# A nanobody against a bacterial DUF4872 domain-containing protein

The nanobody covered a helical surface of a bacterial DUF4872 domain-containing protein, where alanines and larger aliphatic side chains lay among charged and polar ones. All structures here were computed, and each effect on binding was a judgement made from a predicted interface, with nothing measured.

Target sequence: MADTRQQGGLVKTSLESLALARAEKGPMSSKNLYYTLRKPNKMTDIKTAIVTAIRNNAAEYINPPITNIGYKGILKSSTEIVKWFKTSKDIENEFKTCAMLMEKAGTGGALFRNLYRDFLLESYEVLKLEKLKTGYEAFAAIASLWVAVSELFEKVSQTKDFKYIEQASDILKTISEKEKTVMELLAAI

Starting nanobody: QVQLQESGGGLVQAGGSLTLSCAVSGLLLSVNFFGWFRQAPGKEREFVAAINIDGRIRYYTDSVKGRFTISRDNAKNTVFLQMNSLKPEDTAVYYCAAFGASVRKLRKKVGGSAYWGQGTQVTVSS

Predicted complex (target, then binder):
Amino acid sequence: MADTRQQGGLVKTSLESLALARAEKGPMSSKNLYYTLRKPNKMTDIKTAIVTAIRNNAAEYINPPITNIGYKGILKSSTEIVKWFKTSKDIENEFKTCAMLMEKAGTGGALFRNLYRDFLLESYEVLKLEKLKTGYEAFAAIASLWVAVSELFEKVSQTKDFKYIEQASDILKTISEKEKTVMELLAAI
Amino acid sequence: QVQLQESGGGLVQAGGSLTLSCAVSGLLLSVNFFGWFRQAPGKEREFVAAINIDGRIRYYTDSVKGRFTISRDNAKNTVFLQMNSLKPEDTAVYYCAAFGASVRKLRKKVGGSAYWGQGTQVTVSS
């Protein structure tokens, strides 16, 4: 515990600032993370706050107040990008912009999945619950899939080849299934 | 916990064929790829082939292109390596693997979350 605070503090401070800017209304709300880590009085309070934050975040992701966000929105996107490709009048610019926005604009792509992976890893070191280890390993794999989707959109922009949209669509379906399953697992901790 | 069990190895004459199977069980949340690696006596384990989890992207090391085919039966949770035109140089222990990293990153080094089978021996006689 002696030096994990200093490493975790630097990473957490940077990630906390980025999460507040990007996840203000999402199921990974920085308010739950911020509350958990801002005012720990003792280790038992910290453990309880972590569990509560993870459960609440997962429950909100699975059953959001708005339809077609979260994993259902990802699944819908897998069909919508195919329609978009077929109807677009400017594939090069539209898909280049989409790839850039997915990487940089905080739409919940790889950046947020990597931030949540890091939070789950730290939570595992504190709580030693095996579902948290399963969780951070799953989010590492999910983040890689989001990177792959962004790279495929860039290839679509460069080539206008439908096969890259098919590949991106299949990956989005996989992401939807993995995110649903991992959040259900985390809701039950 | 992903568990992998290889089968289908054996002794075969040069020019012959074998099909390796890998039975996959467990929770696949951290797995994006399945692959085959091999280790010849006195050598390091080397990449042979990989397939992504939906089965659409396949990758092969150069020495096996055109001779080996990786495939996956999602309904049976089984990964296959069809090996044709076998050469004595293909003699090795073949390992099934499940991993989350991209094949590009894995080629540089074996890392990240990776699960391995126990291996199955393939021996190609001249």

Numbering is sequential along each chain and follows no antibody scheme. In the binder's CDR1, L29 lay against target A138, K178, T181 and V182, while the backbone of L28, L29 and V31 hydrogen-bonded to target K178. Binder S30 rested on target E137, and binder N32 on target A141 and L145. In CDR2, D54 and R56 sat by target D170, and I57 met target Q167. Each step mutated the parent sequence, meaning the best design up to that point.

1. Variant N32D, in CDR1, was predicted to be strongly affinity-lowering. The asparagine had packed against target A141 and L145 and hydrogen-bonded to the A141 backbone, whereas the mutant could not be placed reliably on the target. Aspartate lacks the amide's hydrogen-bond donor, so it probably lost that bond while bringing a charge to a largely nonpolar spot.

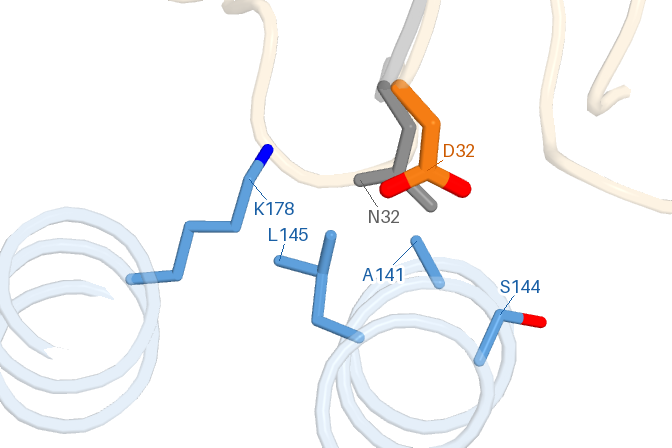
N32D laid onto the parent's pose near target A141, S144, L145 and K178, with the old side chain gray, the new one orange and target residues blue. Throughout, dashed lines are the polar contacts of just the one model drawn; a bond that most other predictions lack is treated as absent in the text.

2. What L29M/S30P produced was much weaker predicted binding. Binder L29 had occupied the patch around target A138 and V182, with S30 against target E137, but the double mutant had no trustworthy docked position. Proline may have distorted CDR1, or methionine may have fitted the patch poorly; the two effects could not be separated.

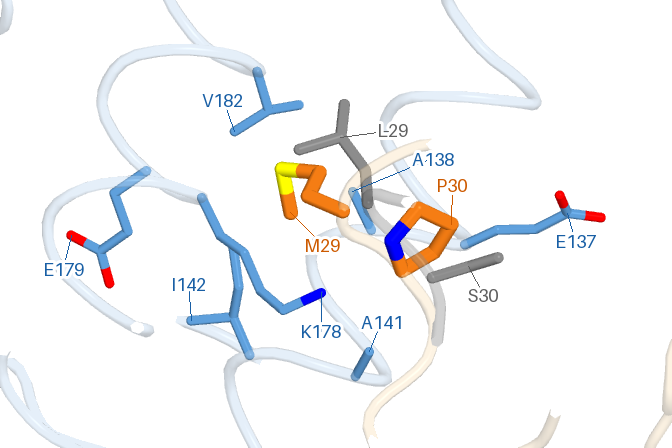
L29M/S30P laid onto the parent's pose, with target residues including E137, A138, K178 and V182.

3. D54T, in CDR2, made for a better predicted binder and became the parent sequence. The aspartate had put a negative charge beside target D170, whereas threonine packed against that residue and hydrogen-bonded to it. Binder N52 also gained a hydrogen bond to D170, and binder I57 reached target I171. Replacing a repulsion with a neutral donor probably let the loop settle against the helix.

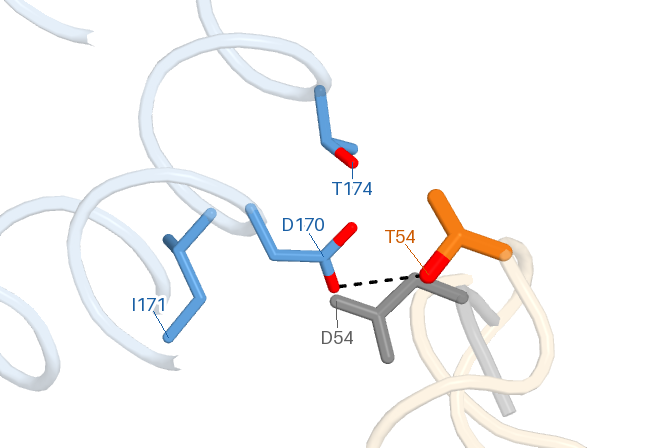
D54T with target D170, I171 and T174.

4. Predicted affinity for the I57G variant went down. The isoleucine had covered target Q167 and I171, and glycine kept no lasting contact. Binder T54 now touched I171, but both it and binder N52 lost their hydrogen bonds to target D170, suggesting that the isoleucine had also held its neighbours in position.

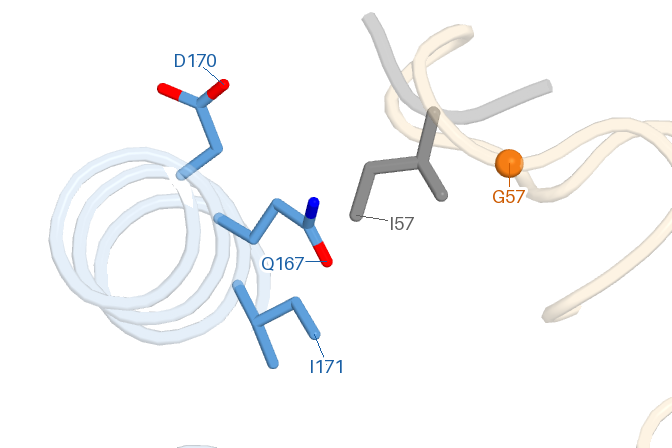
I57G with target Q167, D170 and I171.

5. The I53L mutant was expected to bind more avidly than the parent sequence, and was carried forward. This CDR2 isoleucine had packed against target T174, while leucine only grazed T174 and K178. The contacts did not explain the gain.

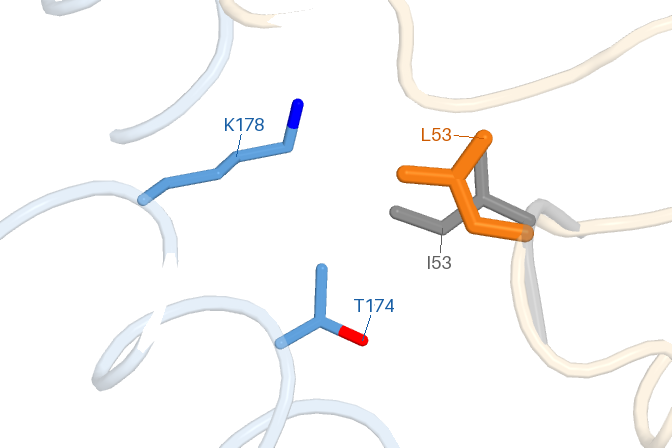
I53L with target T174 and K178.

6. The R56H variant was modelled as binding about as tightly as the parent sequence, and was not kept. In that parent, the arginine lay against target D170 but also near the positive charge of target K173. Histidine kept the packing, hydrogen-bonded to D170 and avoided the like-charge approach, apparently an even trade.

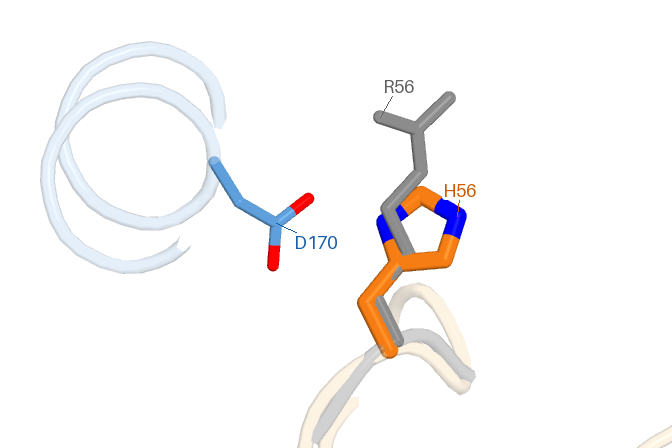
R56H with target D170.

7. Variant R56Y was predicted to be affinity-preserving, so arginine stayed. Tyrosine still lay on target D170, extended across target E166 and Q167, and hydrogen-bonded to E166. The broader contact brought no clear benefit, which suggested that position 56 could be filled in several ways.

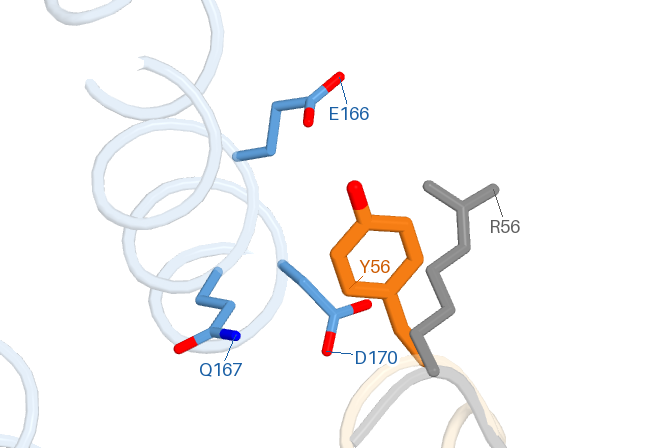
R56Y with target E166, Q167 and D170.

8. A101D/V110P, in CDR3, produced tighter computed binding, and both mutations entered the parent sequence. Binder residue 101 only brushed target S144 before and after, and residue 110 had no persistent target contact in either form. An effect on the loop's shape was possible, but the contacts offered no explanation, and neither mutation could be credited alone.

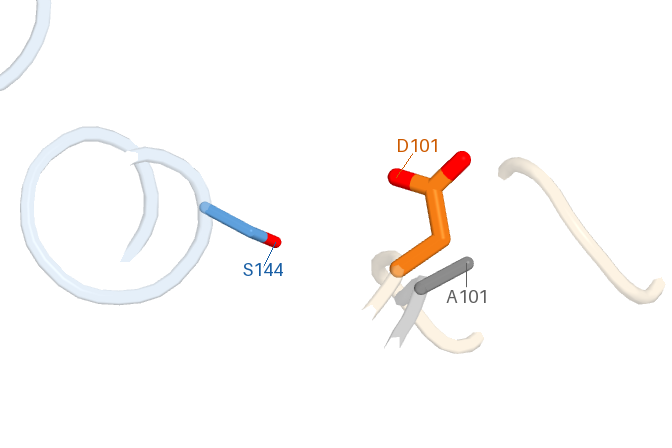
A101D with target S144.

9. V31Y made for a worse binder in the prediction. This CDR1 position held target K178 through its backbone, and that hydrogen bond survived, so the contacts left the loss unexplained. The large ring may simply have been harder for the loop to accommodate.

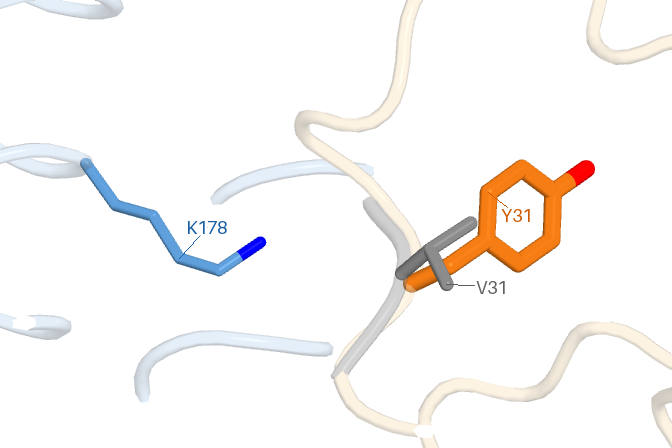
V31Y with target K178.

10. Predicted affinity for L53H fell sharply. Leucine had lightly touched target T174 and K178, and histidine kept only the glancing contact with T174, a difference too small to account for the drop. Since isoleucine and leucine both served here, an aliphatic side chain may have mattered to the structure of CDR2 itself.

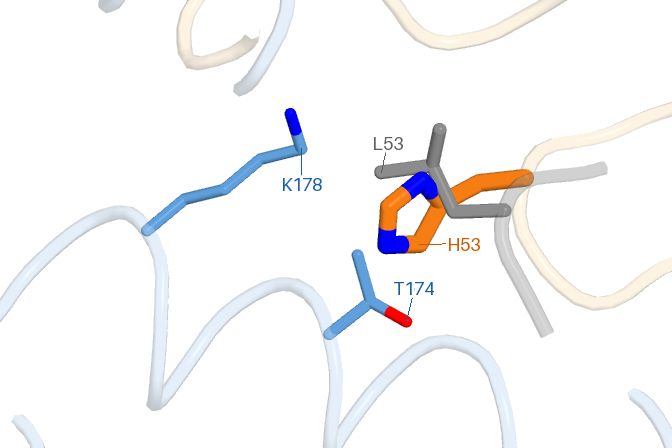
L53H with target T174 and K178.

11. The L29Y mutant was expected to bind much as the parent sequence did, and was not adopted. Tyrosine kept the backbone bond to target K178 and the contact with T181, but exchanged packing on A138, K178 and V182 for T134 and L185. A salt bridge from binder R56 to target D170, present in this parent, was also lost. The ring's new packing plausibly made up for what it gave up.

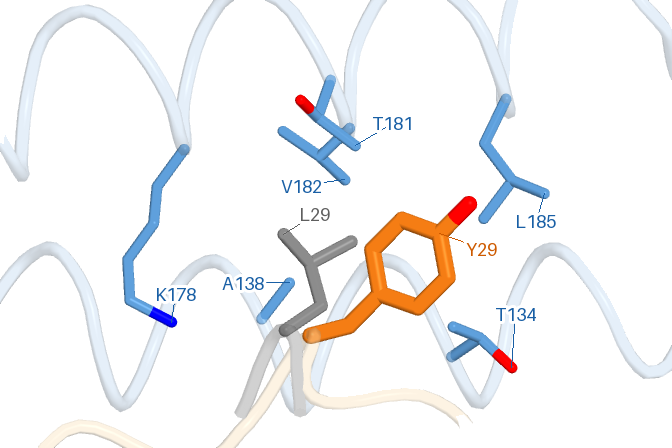
L29Y with target T134, A138, K178, T181, V182 and L185.

12. The L28P/L29S variant was modelled as binding less tightly than the parent sequence. Proline lost the backbone bond from position 28 to target K178. Serine kept its own backbone bond but packed only against target A138, and a new hydrogen bond from binder N32 to K178 did not rescue the design. The altered backbone, the smaller nonpolar surface or both could have been responsible.

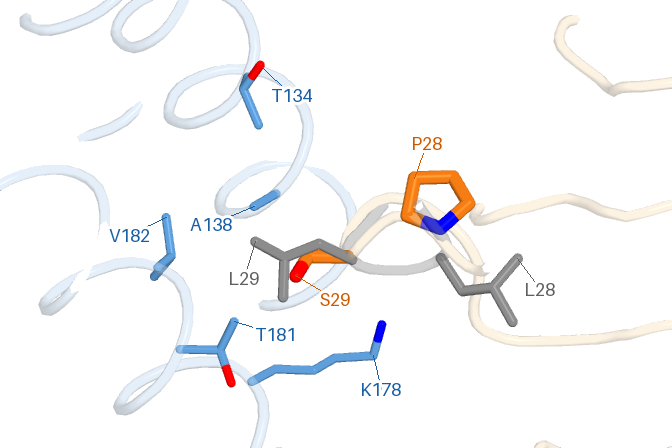
L28P/L29S with target T134, A138, K178, T181 and V182.

13. Variant V31L/T54A was computed to be affinity-lowering. Leucine preserved the backbone bond to target K178, while alanine lost threonine's hydrogen bond to target D170 and scarcely reached that residue. The missing hydroxyl was the more visible explanation, although extra bulk at position 31 could also have contributed, as step 9 suggested.

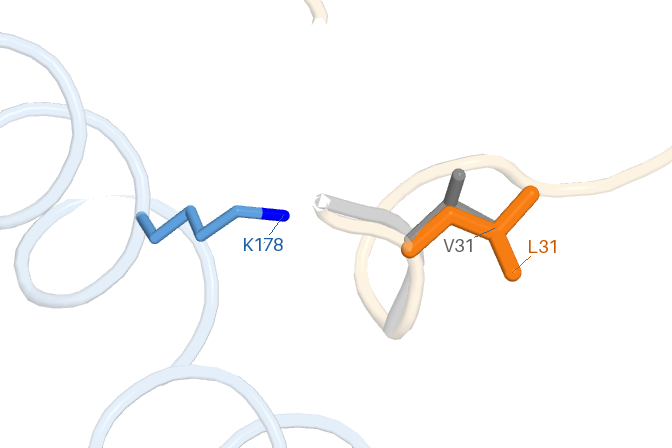
V31L with target K178.

14. What L29E produced was weaker predicted binding. Glutamate retained the backbone bond to target K178 and lay against T134 and A138, but gave up leucine's packing on K178, T181 and V182. A carboxylate probably suited this nonpolar patch less well than leucine or a tyrosine ring, even with a lysine nearby.

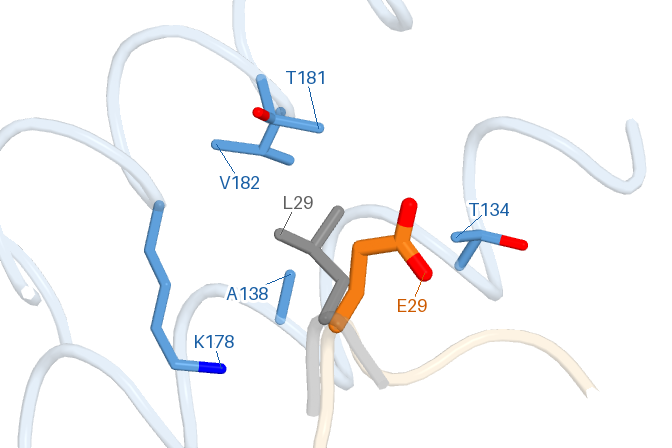
L29E with target T134, A138, K178, T181 and V182.

15. T54D/I57L made for a far worse predicted binder. Aspartate again faced target D170, and the hydrogen bonds to it from binder positions 52 and 54 disappeared. Leucine at 57 kept target Q167 but not I171. Farther away, binder L29 lost target A138, while binder Y115 gained a hydrogen bond to target E137. Renewed repulsion fitted the result of step 3, though the share due to I57L remained unknown.

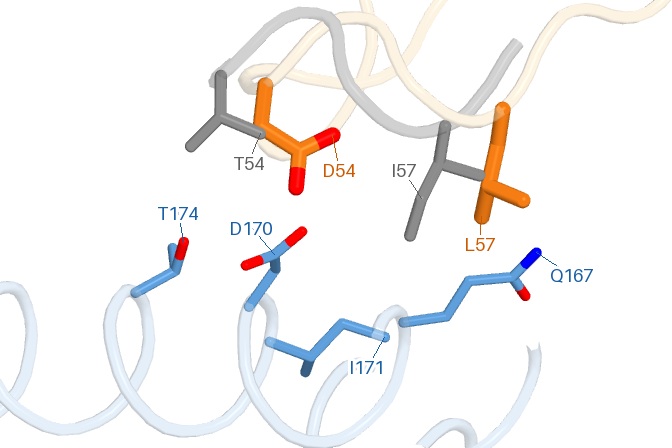
T54D/I57L with target Q167, D170, I171 and T174.

16. Predicted affinity for G100L, in CDR3, went down. Glycine had only skimmed target A141 and S144, whereas leucine packed against A140 and A141, and the salt bridge from binder R56 to target D170 was lost. The added bulk may have shifted the nanobody enough to cost more than the local packing returned.

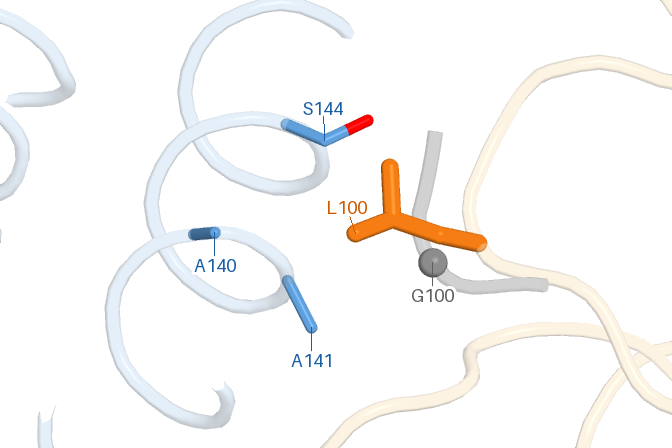
G100L with target A140, A141 and S144.

The best design was the one made in step 8, carrying I53L/T54 in CDR2, the latter from D54T, and A101D/V110P in CDR3. It was predicted to bind far better than the starting nanobody.

Final nanobody: QVQLQESGGGLVQAGGSLTLSCAVSGLLLSVNFFGWFRQAPGKEREFVAAINLTGRIRYYTDSVKGRFTISRDNAKNTVFLQMNSLKPEDTAVYYCAAFGDSVRKLRKKPGGSAYWGQGTQVTVSS

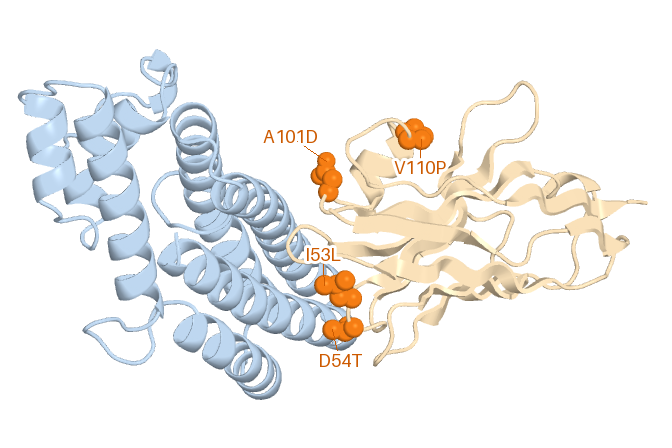
The final complex, with the target pale blue, the binder pale orange and side chains that differ from the start as orange spheres.

Its confidently modelled interface kept the original CDR1 contacts, gathered binder N52, T54 and R56 around target D170, and included a salt bridge from binder R104 to target E151.

In CDR1, the predictions favored a backbone able to hydrogen-bond to target K178, an amide at binder position 32 for the backbone of target A141, and a sizeable hydrophobic side chain at 29, either leucine or tyrosine. They disfavored acids at 29 and 32 and tyrosine at 31, and both double mutants that put proline in this loop fared poorly.

In CDR2, they favored a neutral hydrogen-bond donor at 54, with no acid facing target D170, along with leucine at 53 and isoleucine at 57 over target Q167 and I171. Position 56 accepted arginine, histidine or tyrosine, whereas histidine at 53 was costly. In CDR3, they favored glycine over leucine at 100, and D101 with P110 as a pair, for reasons the contacts of that pair did not reveal.